# Mutating a nanobody against a DUF2383 domain protein

The surface this nanobody covers is a mostly helical patch on a DUF2383 domain-containing protein from Bacillota, where tryptophan, methionine and leucine side chains lie among charged ones.

Target sequence: MENSDTRKLLQECDAGAKMAVTSIDEVLEKVCDSDMKHLLQESKKHHEKLGNEIHSLLDRCDTDEKDPSPMAKGMSWLKTNMKLGMDNSDATVADLITDGCNMGIKSLNKYLNEYEQADSSAKRLCKELTDIEEQLCTKLERYL

Starting nanobody: EVQLVESGGGLVQAGGSLRLSCVASGINISGLLLAWYRQPPGNERDWVATILGKHTFYADSVKGRFTVSRDNAKNTLYLQMNSLEPEDTATYYCWDKLNKIWGQGTLVTVSS

The predicted pose of the binder on its target:
């Protein structure tokens, strides 16, 4: 059952979900508007839930497969190197997060097309993650 | 094919400056997450800087000295390196997250 495309797609979705959670965590304390903070918190919960489902499917794949992505090691750069400054606005956070969402949406669609032989469950999770990214990007527009 | 080609490396004295270029072909870099990494002799690749849209991020060791930028018209990523130290000696690579492509690298040697 486990084919190369299924594993590869799940690995990319897992990386995307982790990046989203980390990115939101890094900006939450800088956000002033309470509605915007709530939006980000709810989006984080959605990414975590979906990330758990992705992990469940990924655990059913070959356990010897290691994630070759150099970006997995680079996720910590968001924690220590956010360039938001003392006078950062909610608009600056919204701009950063929407840029990340748009890049994520582009990536997920590229991988969905590339890994055509992935199982339907993996494709569904990828599409759900894309939908979550689209919703977040749209809901943040008012804060740009 | 998608390619990244770095240039601008060389020998420079401590305190000096260099500007590295990474020219992309086969892709439009606008809106992509692009990064610079470096590999000191005998060591693993270390993250240096990242650019996403207009947002830039830096490793603590280079913050304030290095500036990453991009010129979308020239499809080129830059790393301006100022106040160079011998510890900055490394092969510098550009990285495209979307396509998972490294450049060939450009060597920077900083003499004391």
């Amino acid at each position: 059952m486990e084919n190369s495309d299924t594993r590869k797609l799940l690995q990319e979705c897992d990386a995307g979900a982790k990046m989203a959670v980390t990115s939101i965590d890094e900006v939450l304390e800088k956000v002033c508007d309470s509605d915007m903070k709530h939006l980000l918190q709810e989006s984080k919960k959605h990414h975590e839930k979906l990330g758990n489902e992705i992990h469940s499917l990924l655990d059913r794949c070959d356990t010897d497969e290691k994630d070759p992505s150099p970006m997995a090691k680079g996720m910590s750069w968001l924690k220590t190197n956010m360039k938001l400054g003392m006078d950062n606005s909610d608009a600056t956070v919204a701009d950063l997060i929407t840029d990340g969402c748009n890049m994520g949406i582009k990536s997920l669609n590229k991988y969905l097309n590339e890994y055509e032989q992935a199982d339907s469950s993996a494709k569904r999770l990828c599409k759900e993650l894309t939908d979550i990214e689209e919703q977040l990007c749209t809901k943040l527009e008012r804060y740009l | 094919e998608v390619q990244l080609v770095e240039s601008g490396g060389g020998l420079v004295q401590a305190g000096g400056s260099l500007r590295l270029s990474c020219v992309a072909s086969g892709i439009n870099i606008s809106g992509l997450l692009l990064a610079w990494y470096r590999q000191p002799p005998g060591n693993e690749r270390d993250w240096v800087a990242t650019i996403l849209g207009k947002h830039t991020f830096y490793a603590d060791s280079v913050k304030g000295r290095f500036t990453v930028s991009r010129d979308n018209a020239k499809n080129t990523l830059y790393l301006q390196m100022n106040s160079l130290e011998p510890e900055d000696t490394a092969t510098y690579y550009c990285w495209d997250k979307l396509n998972k492509i490294w450049g060939q690298g450009t060597l920077v040697t900083v003499s004391s």

All structures and outcomes here are computed predictions, not assay results. Numbering runs sequentially along each chain, without an antibody scheme, and residues belong to the binder unless marked as the target's. Each variant is built on and compared with the template, the best design so far.

## T50→S/W95→F

T50 in CDR2 rests against target W77, and W95 in CDR3 against target P70. Does T50→S/W95→F undermine what the template does well?

Prediction: Yes, severely. No reliable binding pose emerges. Both side chains shrink, which may loosen the packing, but either could be responsible.

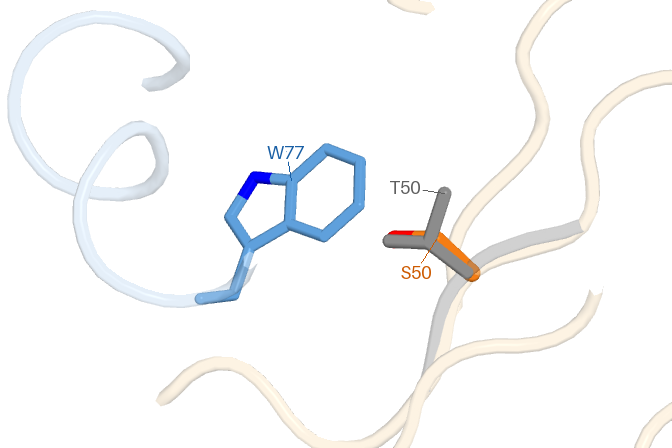
T50→S near target W77, overlaid on the template's pose, with the old side chain gray, the new one orange and the target blue. In every panel, a dashed line is a polar contact in that particular model; the description keeps to bonds found in a majority of the models.

## F57→L/Y58→F

In CDR2, F57 nestles among target W77, L78, N81, M82 and L96, while the Y58 backbone hydrogen-bonds to target N81. Is F57→L/Y58→F a gain, a loss or a wash?

Prediction: A large loss. The binder cannot be placed with confidence. Phenylalanine at 58 could still make a backbone bond, so suspicion falls on leucine covering less of the hydrophobic patch.

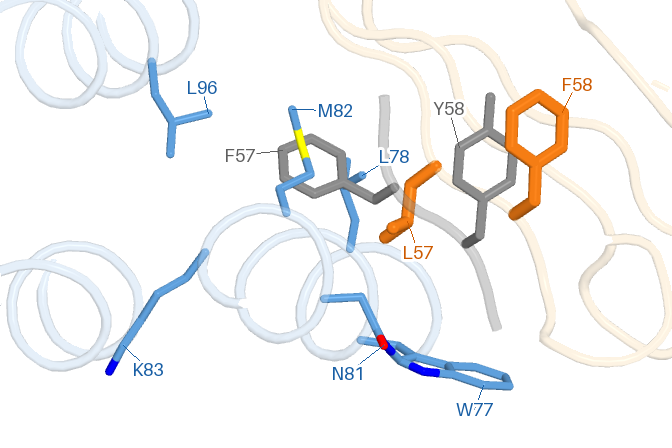
F57→L/Y58→F with target W77, L78, N81, M82 and L96.

## T56→P/N99→Y

T56 in CDR2 has no lasting target contact, and N99 in CDR3 only grazes target K110. Is the T56→P/N99→Y variant a stronger binder than the template?

Prediction: Yes, it is modelled as stronger and becomes the template. Y99 lies against target K110, while P56 stays uninvolved. A ring along lysine's hydrocarbon stem plausibly helps, though proline could also stiffen its loop.

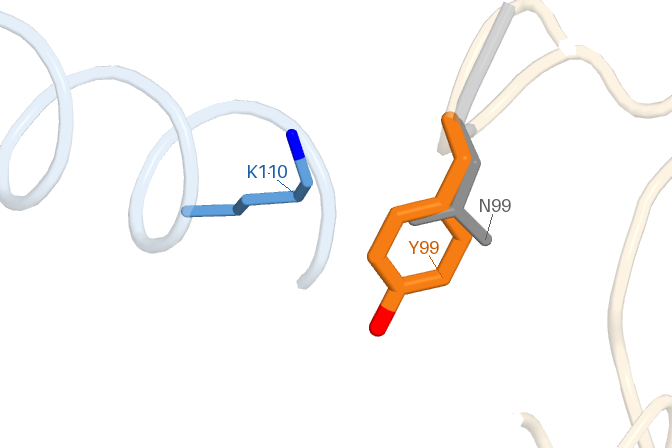
N99→Y beside target K110.

## Y58→W

Y58 holds target N81 through a backbone hydrogen bond. Does Y58→W retain, exceed or fall short of the template's binding?

Prediction: It roughly retains the computed binding, and the template stays. W58 makes no steady contact, suggesting that this bond matters little.

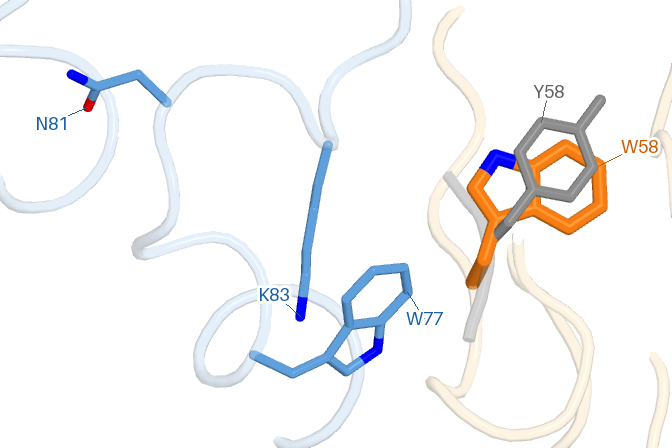
Y58→W with target W77, N81 and K83.

## K54→H/F57→N

K54 in CDR2 forms a salt bridge with target D95, and F57 touches target W77, N81, M82 and L96. Is K54→H/F57→N an upgrade?

Prediction: No, a steep downgrade, with no dependable pose. Mostly neutral histidine is probably a poor partner for aspartate, and small, polar asparagine a poor match for the hydrophobic patch.

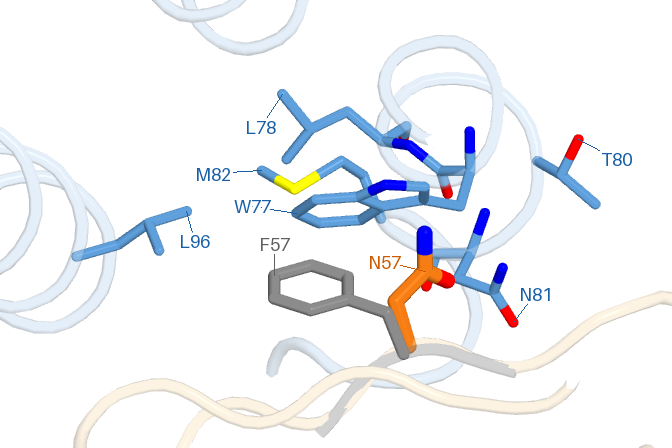
F57→N overlaid on the template's pose, near target W77, L78, N81, M82 and L96.

## F57→E/Y58→D

F57 occupies that same patch, beside Y58's backbone bond to target N81. Does F57→E/Y58→D undermine the template?

Prediction: Yes, it fares worse, and its placement is uncertain. Burying carboxylates against largely nonpolar residues is likely to be costly.

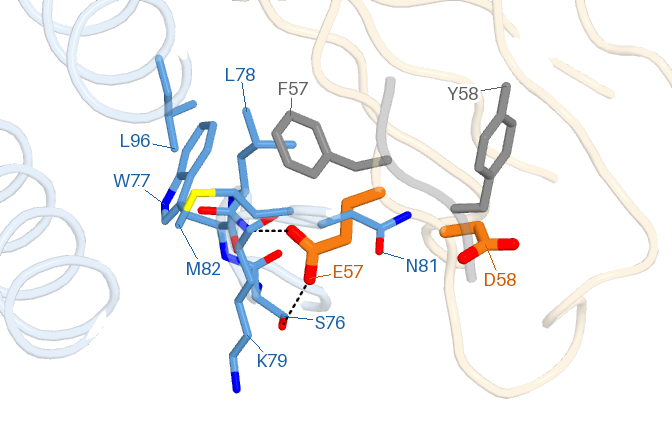
F57→E/Y58→D with target W77, L78, N81, M82 and L96.

## L98→Y/Y99→F

In CDR3, L98 sits against target M103, K106, S107 and K110, the last also touched by Y99. Is L98→Y/Y99→F a gain, a loss or a wash?

Prediction: A heavy loss, leaving no trustworthy pose. Tyrosine may be too large for leucine's seat on the helix, although the hydroxyl lost at 99 could also matter.

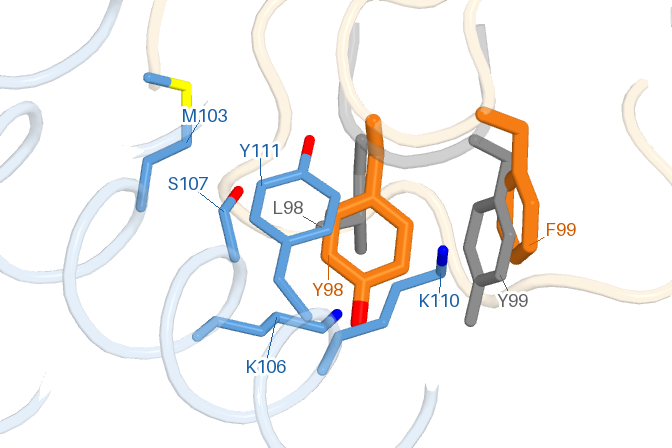
L98→Y/Y99→F with target M103, K106, S107, K110 and Y111.

## L98→I/K100→N

L98 occupies that seat, while nearby K100 forms a salt bridge with target E12. Does L98→I/K100→N make a stronger binder?

Prediction: No, it is expected to be far weaker. No clear pose is found. Asparagine cannot keep the charge pair, and isoleucine's branch near the backbone may fit poorly.

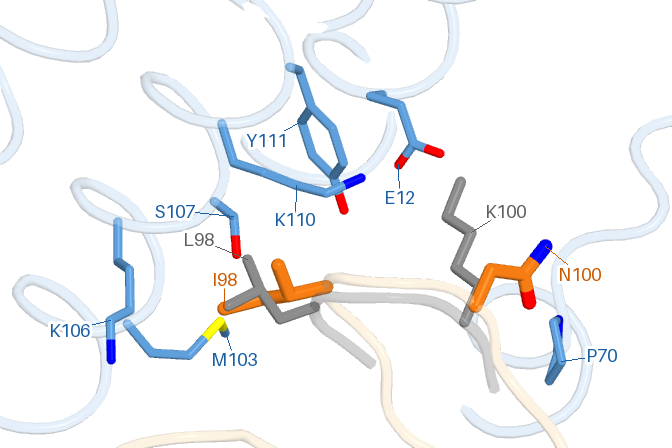
L98→I/K100→N with target E12, M103, K106, S107 and K110.

## F57→W/K97→F

F57 contacts target W77, N81, M82 and L96, and K97 in CDR3 leans on target M71 and M103. Does F57→W/K97→F retain, exceed or fall short of the template's binding?

Prediction: Its computed binding exceeds the template's, and both mutations carry forward. W57 meets target L78, M82 and L96, and F97 meets target M71. A broader ring at 57 and an uncharged one at 97 may both suit these greasy surroundings.

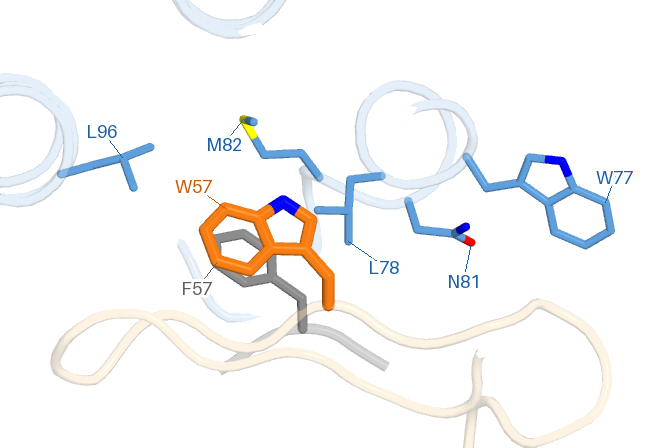
F57→W with target W77, L78, N81, M82 and L96.

## T50→V/L52→F

T50 now has no stable target contact, while L52, also in CDR2, rests on target D99. Is T50→V/L52→F an upgrade?

Prediction: No, a major downgrade, without a credible pose. Phenylalanine may crowd the target helix, or the threonine hydroxyl may help support the binder's loop.

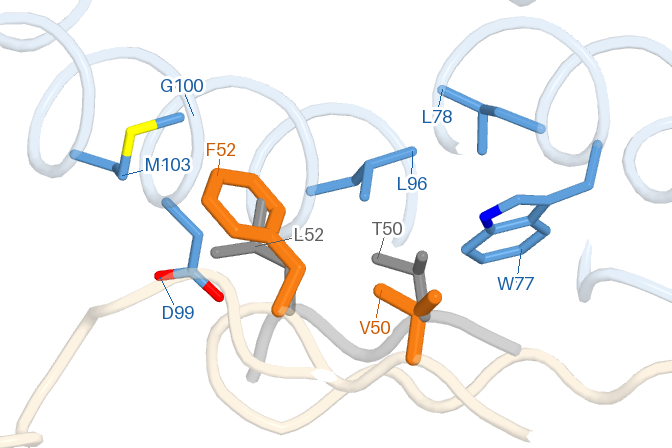
T50→V/L52→F with target W77, L96, D99, G100 and M103.

## T50→H/Y58→L

Neither T50 nor Y58 consistently touches the target in this template. Does T50→H/Y58→L undermine it?

Prediction: Yes, badly, and no pose is convincing. The template's contacts do not explain this result.

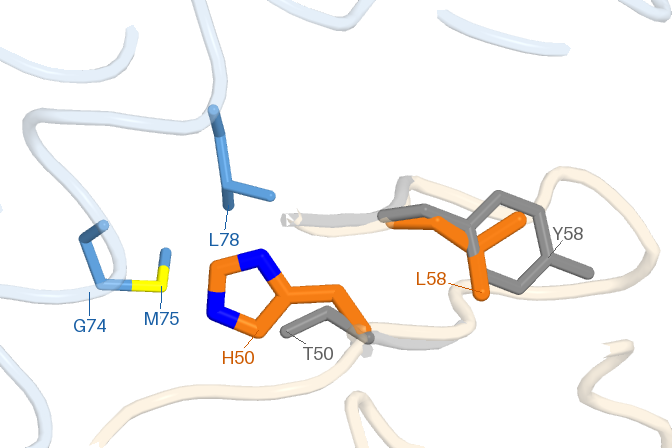
T50→H/Y58→L overlaid on the template's pose, near target G74, M75 and L78.

## G53→Y/L98→I

G53 in CDR2 just brushes target D99, and L98 still lies against target M103, K106, S107 and K110. Is G53→Y/L98→I a gain, a loss or a wash?

Prediction: A large loss, with the pose unresolved. Isoleucine at 98 again accompanies a setback, hinting that leucine's shape matters, but a bulky ring replacing glycine could also be at fault.

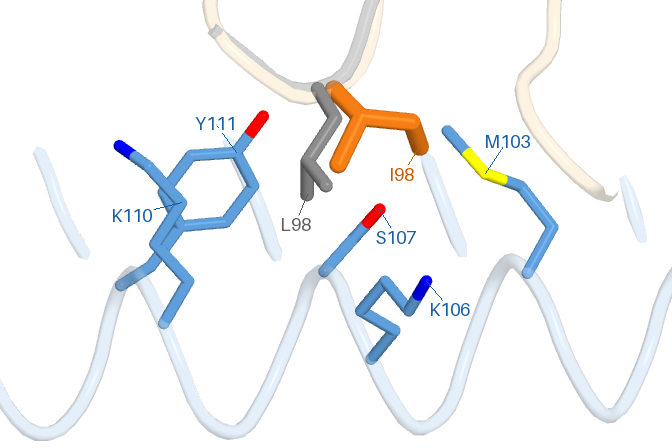
L98→I overlaid on the template's pose, near target M103, K106, S107 and K110.

## L32→E

L32 in CDR1 presses against target K106. Is the L32→E variant a stronger binder?

Prediction: Yes, it is predicted to be stronger and becomes the template. E32 forms a salt bridge with target K106, the likely reason this lone mutation helps. Elsewhere, L98 gains packing and K100 a hydrogen bond with target Y111, while F97 loses target M71.

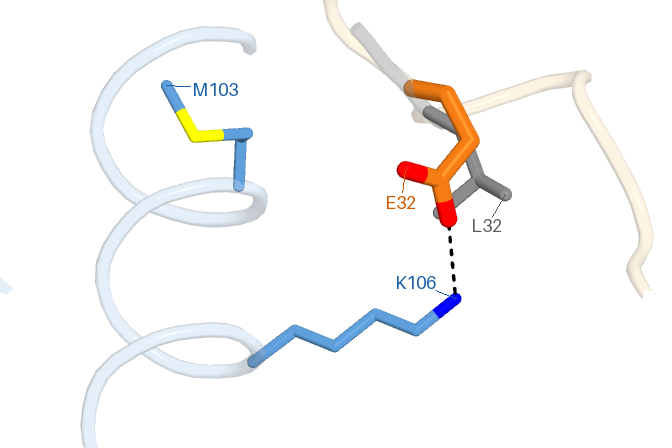
L32→E with target M103 and K106.

## P56→T/Y58→W

P56 has no persistent target contact, and Y58 only skims target N81. Does P56→T/Y58→W retain, exceed or fall short of the template's binding?

Prediction: It retains about the same modelled binding, so the template stands. T56 and W58 make backbone-to-backbone hydrogen bonds with target K83 and N81 respectively. W47 also reaches target T80, and D60 hydrogen-bonds to target N81. Extra contacts evidently need not improve a design.

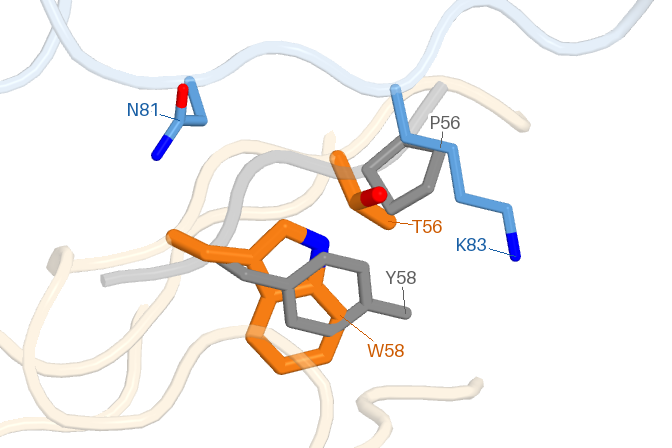
P56→T/Y58→W with target N81 and K83.

## G53→E/F97→Y

G53 scarcely reaches target D99, and F97 now rests on target G74 and W77. Is G53→E/F97→Y an upgrade?

Prediction: Yes, and both mutations are kept. Y97 hydrogen-bonds to target W77, and E53 lies against target D99. Target K106 gains hydrogen bonds from the N28 and S30 backbones, plus packing from E32. The new bonds seem a likelier benefit than two neighboring acids, but neither mutation is tested alone.

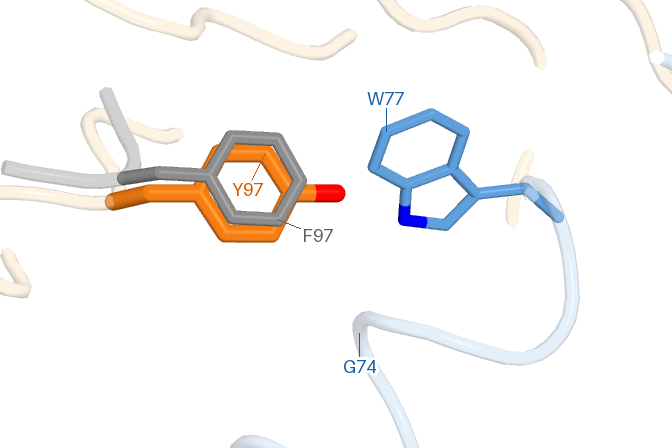
F97→Y with target G74 and W77.

## L52→N/K54→I

L52 touches target D99 and M103, and K54 pairs with target D95. Does L52→N/K54→I undermine the template?

Prediction: Yes, sharply, and no pose can be trusted. The variant probably sacrifices both nonpolar packing at 52 and the salt bridge at 54.

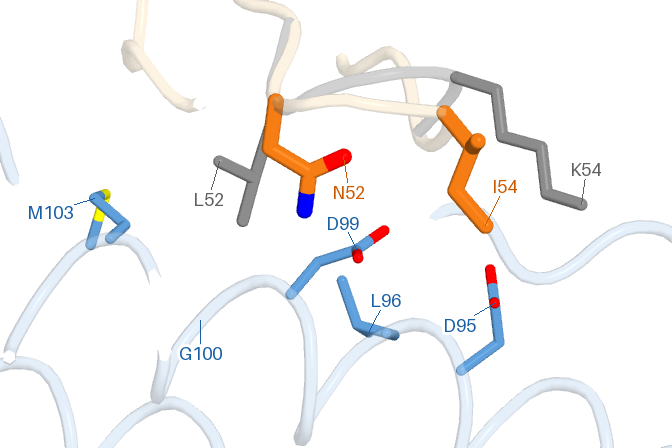
L52→N/K54→I overlaid on the template's pose, near target D95, D99 and M103.

## What this target wants

The best design carries L32→E/G53→E/T56→P/F57→W/K97→Y/N99→Y. It is predicted to bind far better than the start, with a confidently modelled interface.

Final sequence: EVQLVESGGGLVQAGGSLRLSCVASGINISGELLAWYRQPPGNERDWVATILEKHPWYADSVKGRFTVSRDNAKNTLYLQMNSLEPEDTATYYCWDYLYKIWGQGTLVTVSS

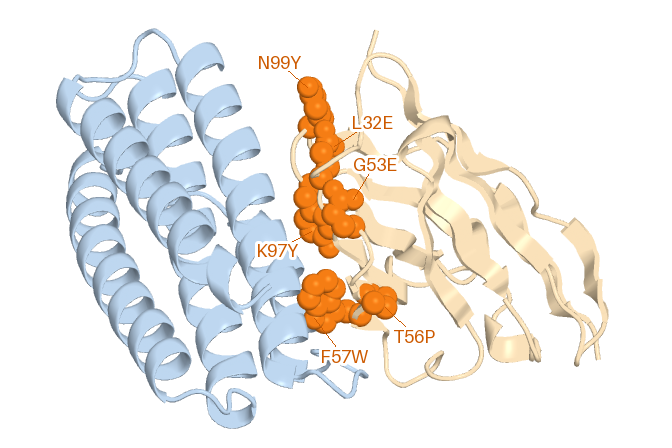
The final complex, with the target pale blue, the binder pale orange and side chains that differ from the start as orange spheres.

The predictions favor a large aromatic at 57 against target W77, L78, M82 and L96. L33, W47 and T50 also surround target W77, and tyrosine at 97 hydrogen-bonds to it. Leucine appears to suit 52, against target D99 and M103, and 98, against target K106, S107, K110 and Y111, with tyrosine at 99 also covering target K110.

Around this packing, they favor complementary charges: E32 with target K106, K54 with target D95, and K100 with target E12. H55 adds hydrogen bonds to target D95 and D99. Only the gain from L32→E is isolated, while position 56 appears to accept threonine or proline, and 58 tyrosine or tryptophan.

The predictions disfavor smaller or polar residues at 57, replacing T50, L52 or L98, and removing the charge at 54 or 100. Each warning rests on paired mutations, so the blame for any one change remains an inference.